Student: Which surface does this minibinder cover? The target is an Lsm C-terminal domain-containing protein from unclassified Candidatus Heimdallarchaeota, possibly just one domain of it.

Target sequence: MSANLSRNYKTEMNAFAGHNVIIETTNGKKIKGLLIGLNADDMSMILGDATVNDVNHHRLFLSGKIISEMYLGEAPFNIAGLKTALEEVFKKSGVKYYDDTQTIVVMDRYKVKEGGVEGEGPIADRIRRIWQSHIDQYKTDGPSE

Starting binder: SYAEEASDYMIELMYLLGDNKITNEVFDLLEEGKYDDAKNYVRKNVKKKDQKEPLKKIDKIIELLIKIAKENQ

Predicted starting complex, target first:
């Protein structure tokens, strides 16, 4: 049981990597950014595109000793999963993904992004329902009580 | 709902036509209410041997689109 809990702790700590996090430091600063790297043994961290008191940094190293609390931000949008869900309906040939704009295009016509679906009509509405179901599955508020 | 039924038939039509350009032109015409133009586009741009099922699906889609329009009055 103790070893099982220790394995769970490391797994859950490592699951923060790749996510946006909100960090409160021991001196009361709030830091936001993408957790690129985490050393779970000493809690040292590397953040990308981090904001410290409204100042942005491309990379930020944090000593584990200054971390008081860390929260998960919103879960990352799983665009690959959405693409797969759309391919089940529209075939692989009907669904294209453009990584530079993070946009899925269905039937060379309907644009699908994290923020929603462009287009009107019954097909657009069907795509919007697939998008909404996918969003609802992956949406989080972050850690709170 | 009529919109869900319409989307089902429109997806079946997409599979039957098999070409995104043809399908999108048909969908544009249907959504603009140009029902005869949509059917004529199929007659003009799809091989005659392949027209029967697409035209049947288009008739069903038109019926549903008319019902959707009446709901929105």
């Amino acid at each position: 049981m103790s070893a099982n809990l220790s394995r769970n702790y490391k797994t859950e700590m490592n699951a923060f990597a790749g996510h946006n996090v909100i960090i409160e430091t021991t001196n009361g600063k709030k830091i936001k950014g993408l957790l690129i790297g985490l050393n779970a043994d000493d809690m040292s961290m590397i953040l990308g595109d981090a904001t410290v008191n409204d100042v942005n940094h491309h990379r930020l190293f944090l000593s584990g000793k200054i971390i008081s609390e860390m929260y998960l931000g919103e879960a990352p949008f799983n665009i690959a999963g959405l693409k797969t869900a759309l391919e089940e309906v529209f075939k692989k040939s009907g669904v294209k993904y453009y990584d530079d704009t993070q946009t899925i295009v269905v039937m060379d016509r309907y644009k699908v992004k994290e923020g929603g679906v462009e287009g009107e009509g019954p097909i657009a509405d069907r795509i919007r329902r697939i998008w909404q179901s996918h969003i609802d599955q992956y949406k989080t508020d972050g850690p709170s009580e | 709902s009529y919109a869900e039924e319409a989307s089902d038939y429109m997806i079946e039509l997409m599979y039957l036509l098999g070409d995104n350009k043809i399908t999108n032109e048909v969908f544009d015409l249907l959504e603009e209410g140009k029902y005869d133009d949509a059917k004529n586009y199929v007659r003009k741009n799809v091989k005659k041997k392949d027209q029967k099922e697409p035209l049947k699906k288009i008739d069903k889609i038109i019926e549903l689109l008319i019902k959707i329009a009446k709901e929105n009055q």

Tutor: It covers a hydrophobic patch formed by the target's V89, F90, M107, P122 and I123, bordered by the charged K91, D108, R109, E120 and R126. The binder meets it with helix 1, including positions 6 to 15, and helix 2, including positions 20 to 31. All structures and effects on binding here are computed, not measured.

Student: What happens when the binder takes A6S, S7R and N20H?

Tutor: The variant is a poorer predicted binder. Originally, A6 and S7 rest on the target's P122, S7 hydrogen-bonds to its R126, and N20 to its D108. Arginine beside R126 could be repelled, but no reliable pose emerges to check that.

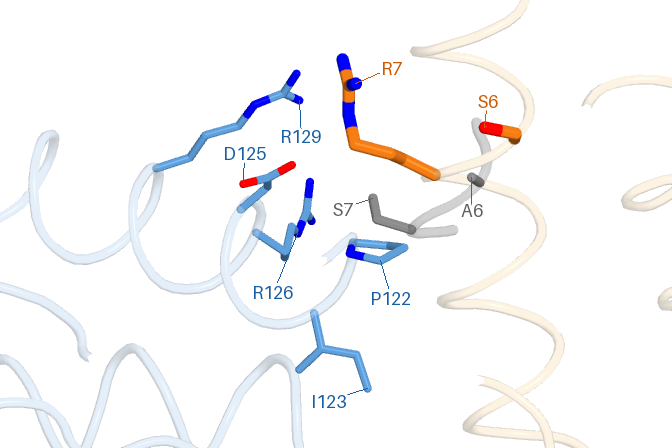
Binder substitutions S7R and A6S near P122 and R126, with old side chains gray, new ones orange and target residues blue. These views use one predicted model apiece and draw its polar contacts as dashes; some don't hold up in repeat predictions, and the text doesn't count them.

Student: And N20T, T23W and N24M?

Tutor: The predicted effect is negative. All three original residues meet the target's M107, with N24 hydrogen-bonding to its backbone. Methionine cannot replace that amide's bond, and tryptophan may crowd the site, though the variant's placement is uncertain.

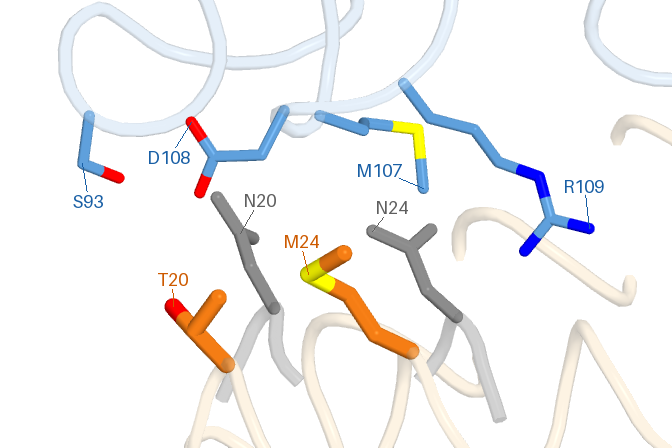
N24M and N20T beside the target's M107, D108 and R109.

Student: What about E4S, S7G and M10L?

Tutor: The calculation disfavors them. E4 only grazes the target's R129, but glycine removes the hydroxyl at position 7 and tends to loosen helices, while branched leucine may fit P122 and I123 less well than methionine. Without a dependable pose, these remain inferences.

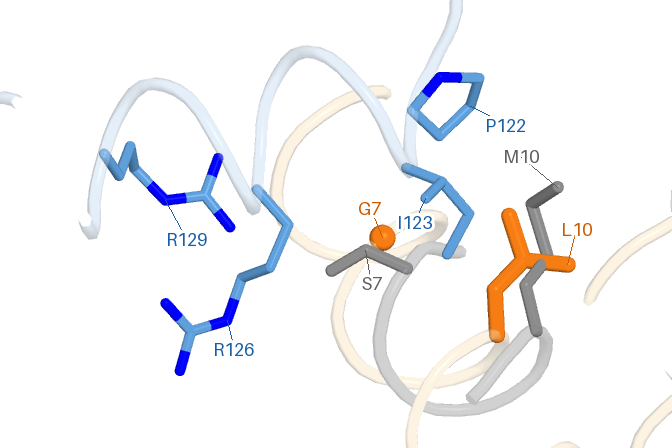
S7G and M10L near the target's P122, I123 and R126.

Student: How do Y15T, N24S and F27R fare?

Tutor: The modelled interaction gets much weaker. Y15 lies against the target's K91, and F27 against its M107. Shortening residues 15 and 24 while putting a charge on the hydrophobic patch could all cost contact, but the model cannot place this variant convincingly.

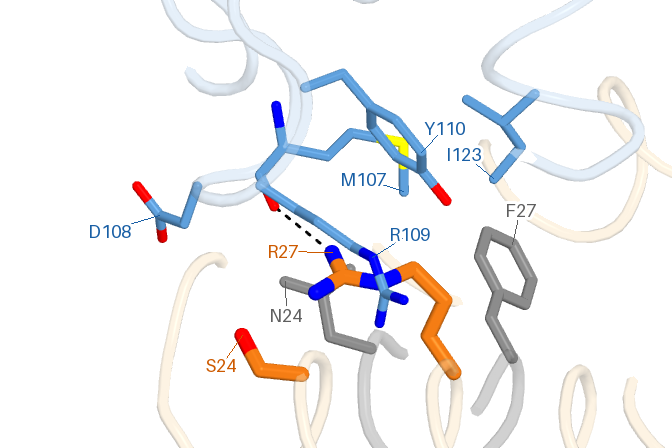
F27R and N24S near the target's M107, R109 and I123.

Student: Suppose we take D8N, M14A and Y15F.

Tutor: That is predicted to strengthen binding, and it becomes the current lead. F15 gives up tyrosine's hydrogen bond to the target's V89 backbone but packs against F90 as well as K91. N8 trades a salt bridge with R126 for a hydrogen bond, and A14 loses most of methionine's packing. Elsewhere, S7 reaches I123 and F27 reaches R109. The new packing may outweigh the losses, though no substitution can be credited alone.

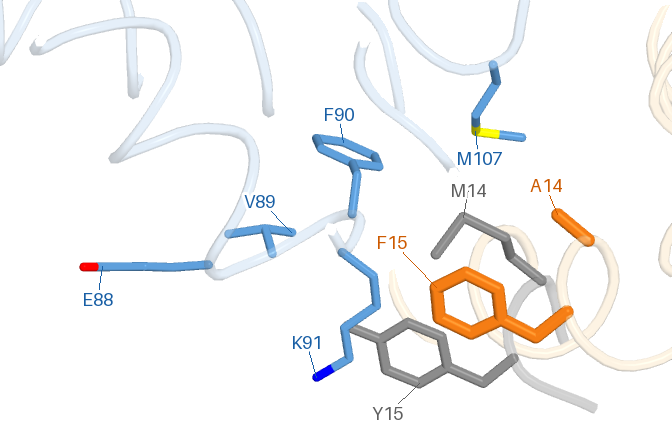
Y15F and M14A beside the target's V89, F90, K91 and M107.

Student: On that lead, what do N8D, I11L and E31R do?

Tutor: They give a better predicted binder, so all three carry forward. D8 restores the salt bridge to the target's R126, and L11 keeps isoleucine's contacts with F90, I123 and R126. R31 swaps a salt bridge with R109 for a like-charge approach, but now rests against the oppositely charged E120. A few contacts elsewhere disappear, so the restored bridge is only a plausible explanation.

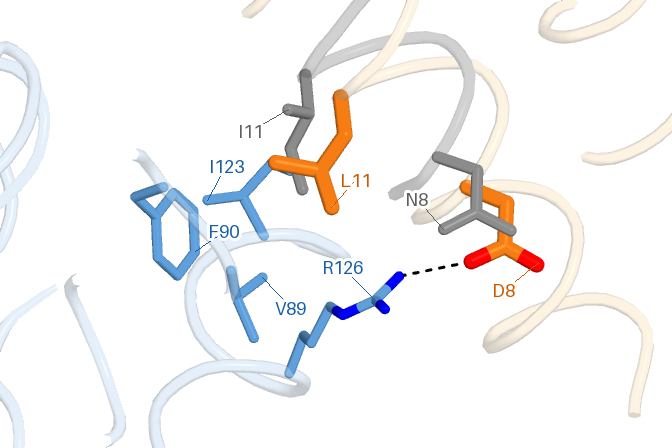
I11L and N8D against the target's F90, I123 and R126.

Student: What comes of S7I with N20Y?

Tutor: Predicted binding weakens sharply. I7 still touches the target's P122 and R126, and Y20 adds contact with G94, but the hydrogen bonds to R126 and D108 both vanish. Extra bulk seems a poor trade for those polar contacts.

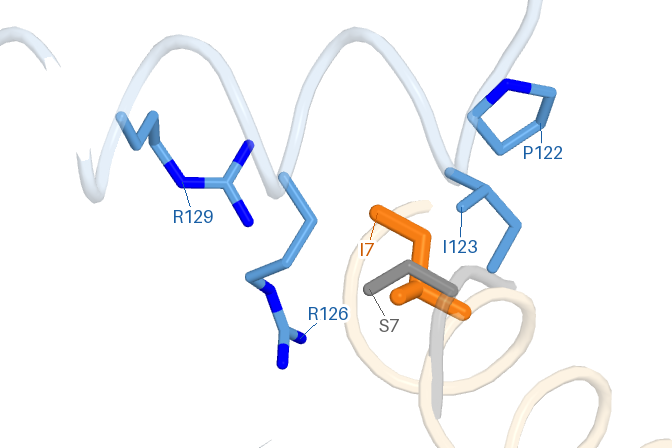
S7I beside the target's P122 and R126.

Student: And A3I, S7D and D8Y?

Tutor: They are strongly disfavored by the calculation. A3 only brushes the target's P122, whereas S7 and D8 both engage R126. Moving the negative charge from position 8 to 7 apparently fails to preserve that arrangement, though no trustworthy pose shows why.

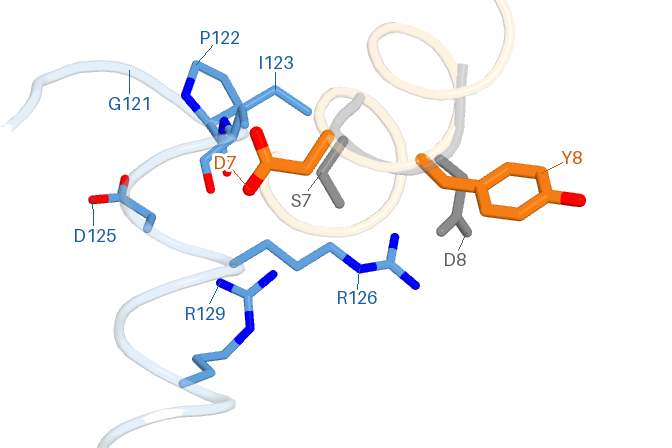
S7D and D8Y near the target's P122 and R126, with the variant laid onto the earlier design's pose.

Student: How about S7V, F15Y and R31Y?

Tutor: The modelled interaction gets weaker. Valine keeps the packing at position 7 but cannot offer serine's hydrogen bond to the target's R126. Y15 holds K91 but loses F90, and Y31 shifts from E120 to P122. The binder's M10 also loses P122, so several losses may contribute.

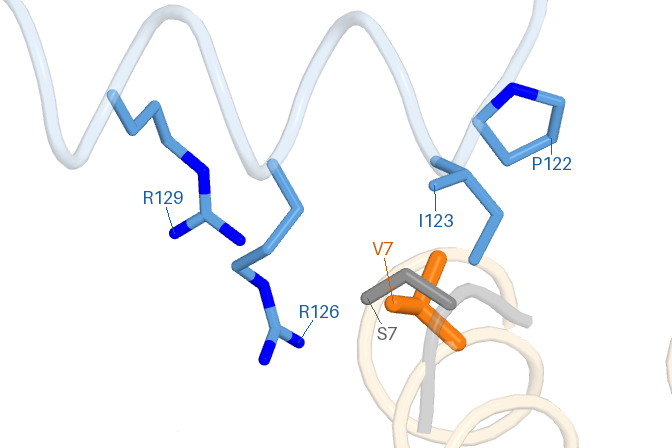
S7V next to the target's P122 and R126.

Student: What if S7D is paired with N20D?

Tutor: The predicted effect is strongly negative, and the pose is unresolved. N20 hydrogen-bonds to the target's D108, which an aspartate would probably repel. D7 might attract R126, but it would also put a charge against the nonpolar P122.

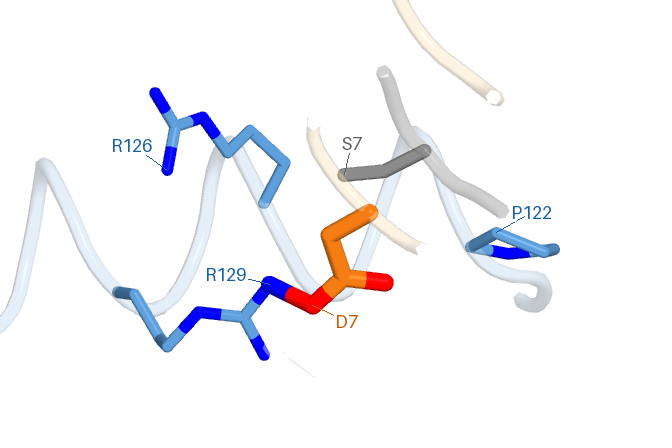
S7D near the target's P122, R126 and R129.

Student: What do M10L, N20F and N24F give?

Tutor: A far poorer predicted binder, with no settled placement. Phenylalanines cannot reproduce the asparagines' hydrogen bonds to the target's D108 and the M107 backbone, suggesting that this edge needs polar partners. The share due to M10L is unclear.

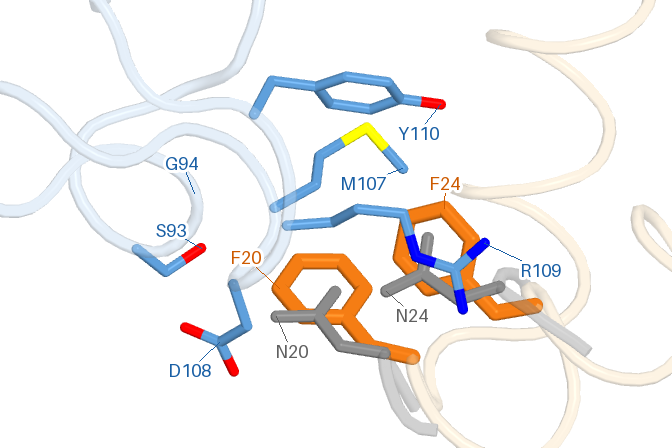
N20F and N24F around the target's M107, D108 and R109.

Student: And R31E with K48I?

Tutor: Predicted binding is essentially unchanged, so the current lead stays. E31 regains the salt bridge to the target's R109 and gives up contact with E120, while loop residue 48 makes no lasting target contact either way. Lying between opposite charges, position 31 seems to accept either sign.

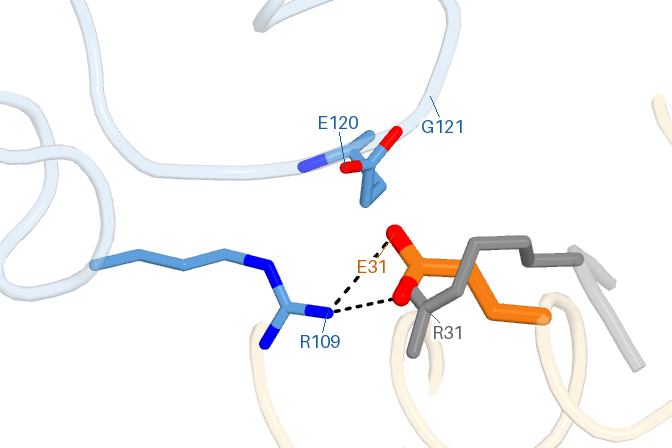
R31E between the target's R109 and E120.

Student: Where do E4M, F15M and N20V take us?

Tutor: They are predicted to weaken binding greatly. M4 gains packing against the target's R129, but M15 loses F90, and V20 stays beside D108 without a hydrogen bond. Those losses may matter more than the peripheral gain.

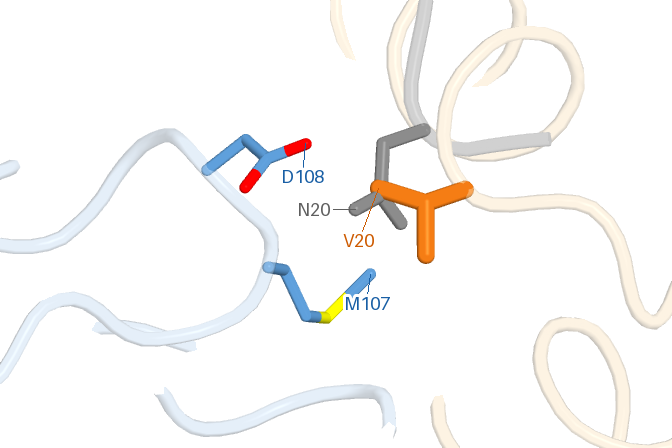
N20V beside the target's M107 and D108.

Student: What about D8L and D28Y?

Tutor: The calculation heavily disfavors the pair. Each removes a salt bridge, from D8 to the target's R126 and from D28 to its R109. Losing both is a likely cause, though the variant has no credible pose.

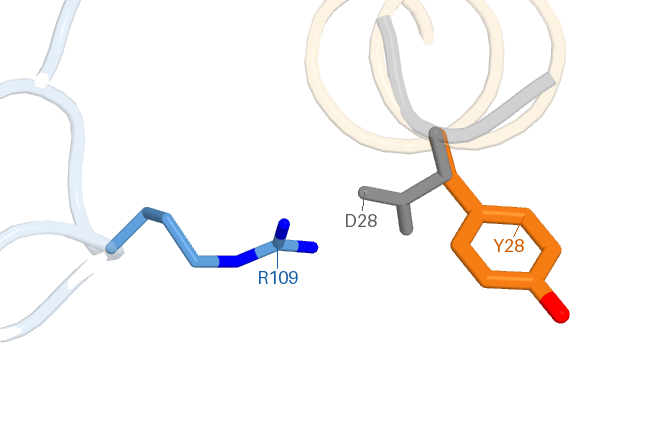
D28Y near the target's R109, with the variant laid onto the earlier design's pose.

Student: How does the lead respond to D8F, F15Y and I22E?

Tutor: The modelled interaction becomes far weaker, leaving the pose in doubt. F8 cannot form the salt bridge to the target's R126, and Y15 adds a hydroxyl near F90. I22 has no stable target contact, so any effect of glutamate there may come through the binder's own fold.

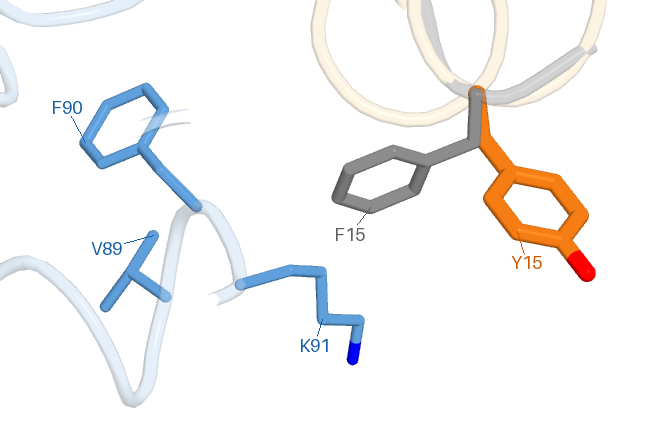
F15Y near the target's V89, F90 and K91, with the variant laid onto the earlier design's pose.

Student: And A14M with F27W?

Tutor: The predicted effect is positive, making this the current lead. Where alanine only skims the target's M107, M14 packs against F90, K91 and M107. W27 keeps M107 and I123 and adds F90, so together they probably fill the hydrophobic patch better. Meanwhile, L11 gains V89, F15 loses F90, and N20 moves its hydrogen bonding from D108 to S93.

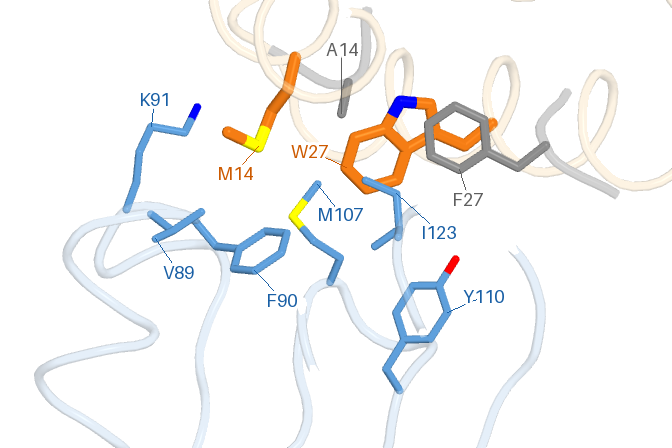
F27W and A14M against the target's F90, K91, M107 and I123.

Student: Which design is best overall?

Tutor: That one, a far better predicted binder than the start, with a confidently modelled interface. Its net substitutions are I11L, Y15F, F27W and E31R, since positions 8 and 14 have reverted.

Final binder: SYAEEASDYMLELMFLLGDNKITNEVWDLLREGKYDDAKNYVRKNVKKKDQKEPLKKIDKIIELLIKIAKENQ

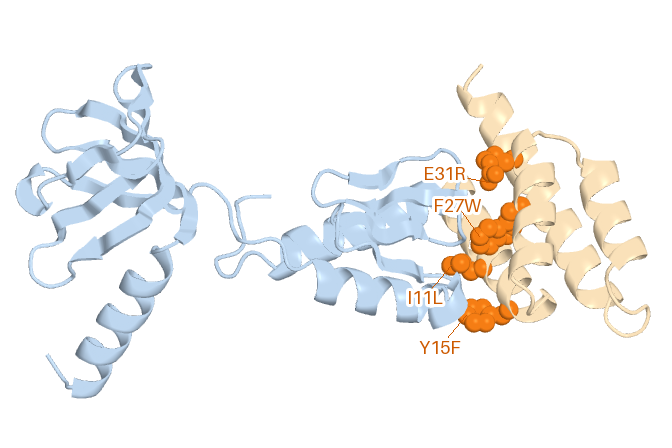
The whole final complex, with the target pale blue, the binder pale orange and side chains that differ from the start as orange spheres.

Student: So what does this target want from a binder?

Tutor: The predictions favor a hydrophobic center with precise polar edges. The binder's M10, L11, M14 and W27 cover the target's V89, F90, M107, P122 and I123, with F15 against K91. Alanine also serves at position 14 in earlier leads.

Around that center, they favor small, polar S7 and acidic D8 facing the target's R126, although asparagine is tolerated at 8. N20 supplies hydrogen bonds to the target's S93 or D108, N24 to its M107 backbone, and acidic D28 pairs with its R109. Position 31 takes either charge.

Avoid hydrophobic replacements at binder positions 7, 8, 20, 24 and 28, and charge at 7, 20 or 27. Because substitutions come in groups, these are patterns rather than isolated effects, but every variant that replaces S7, N20 or N24 is a poorer predicted binder.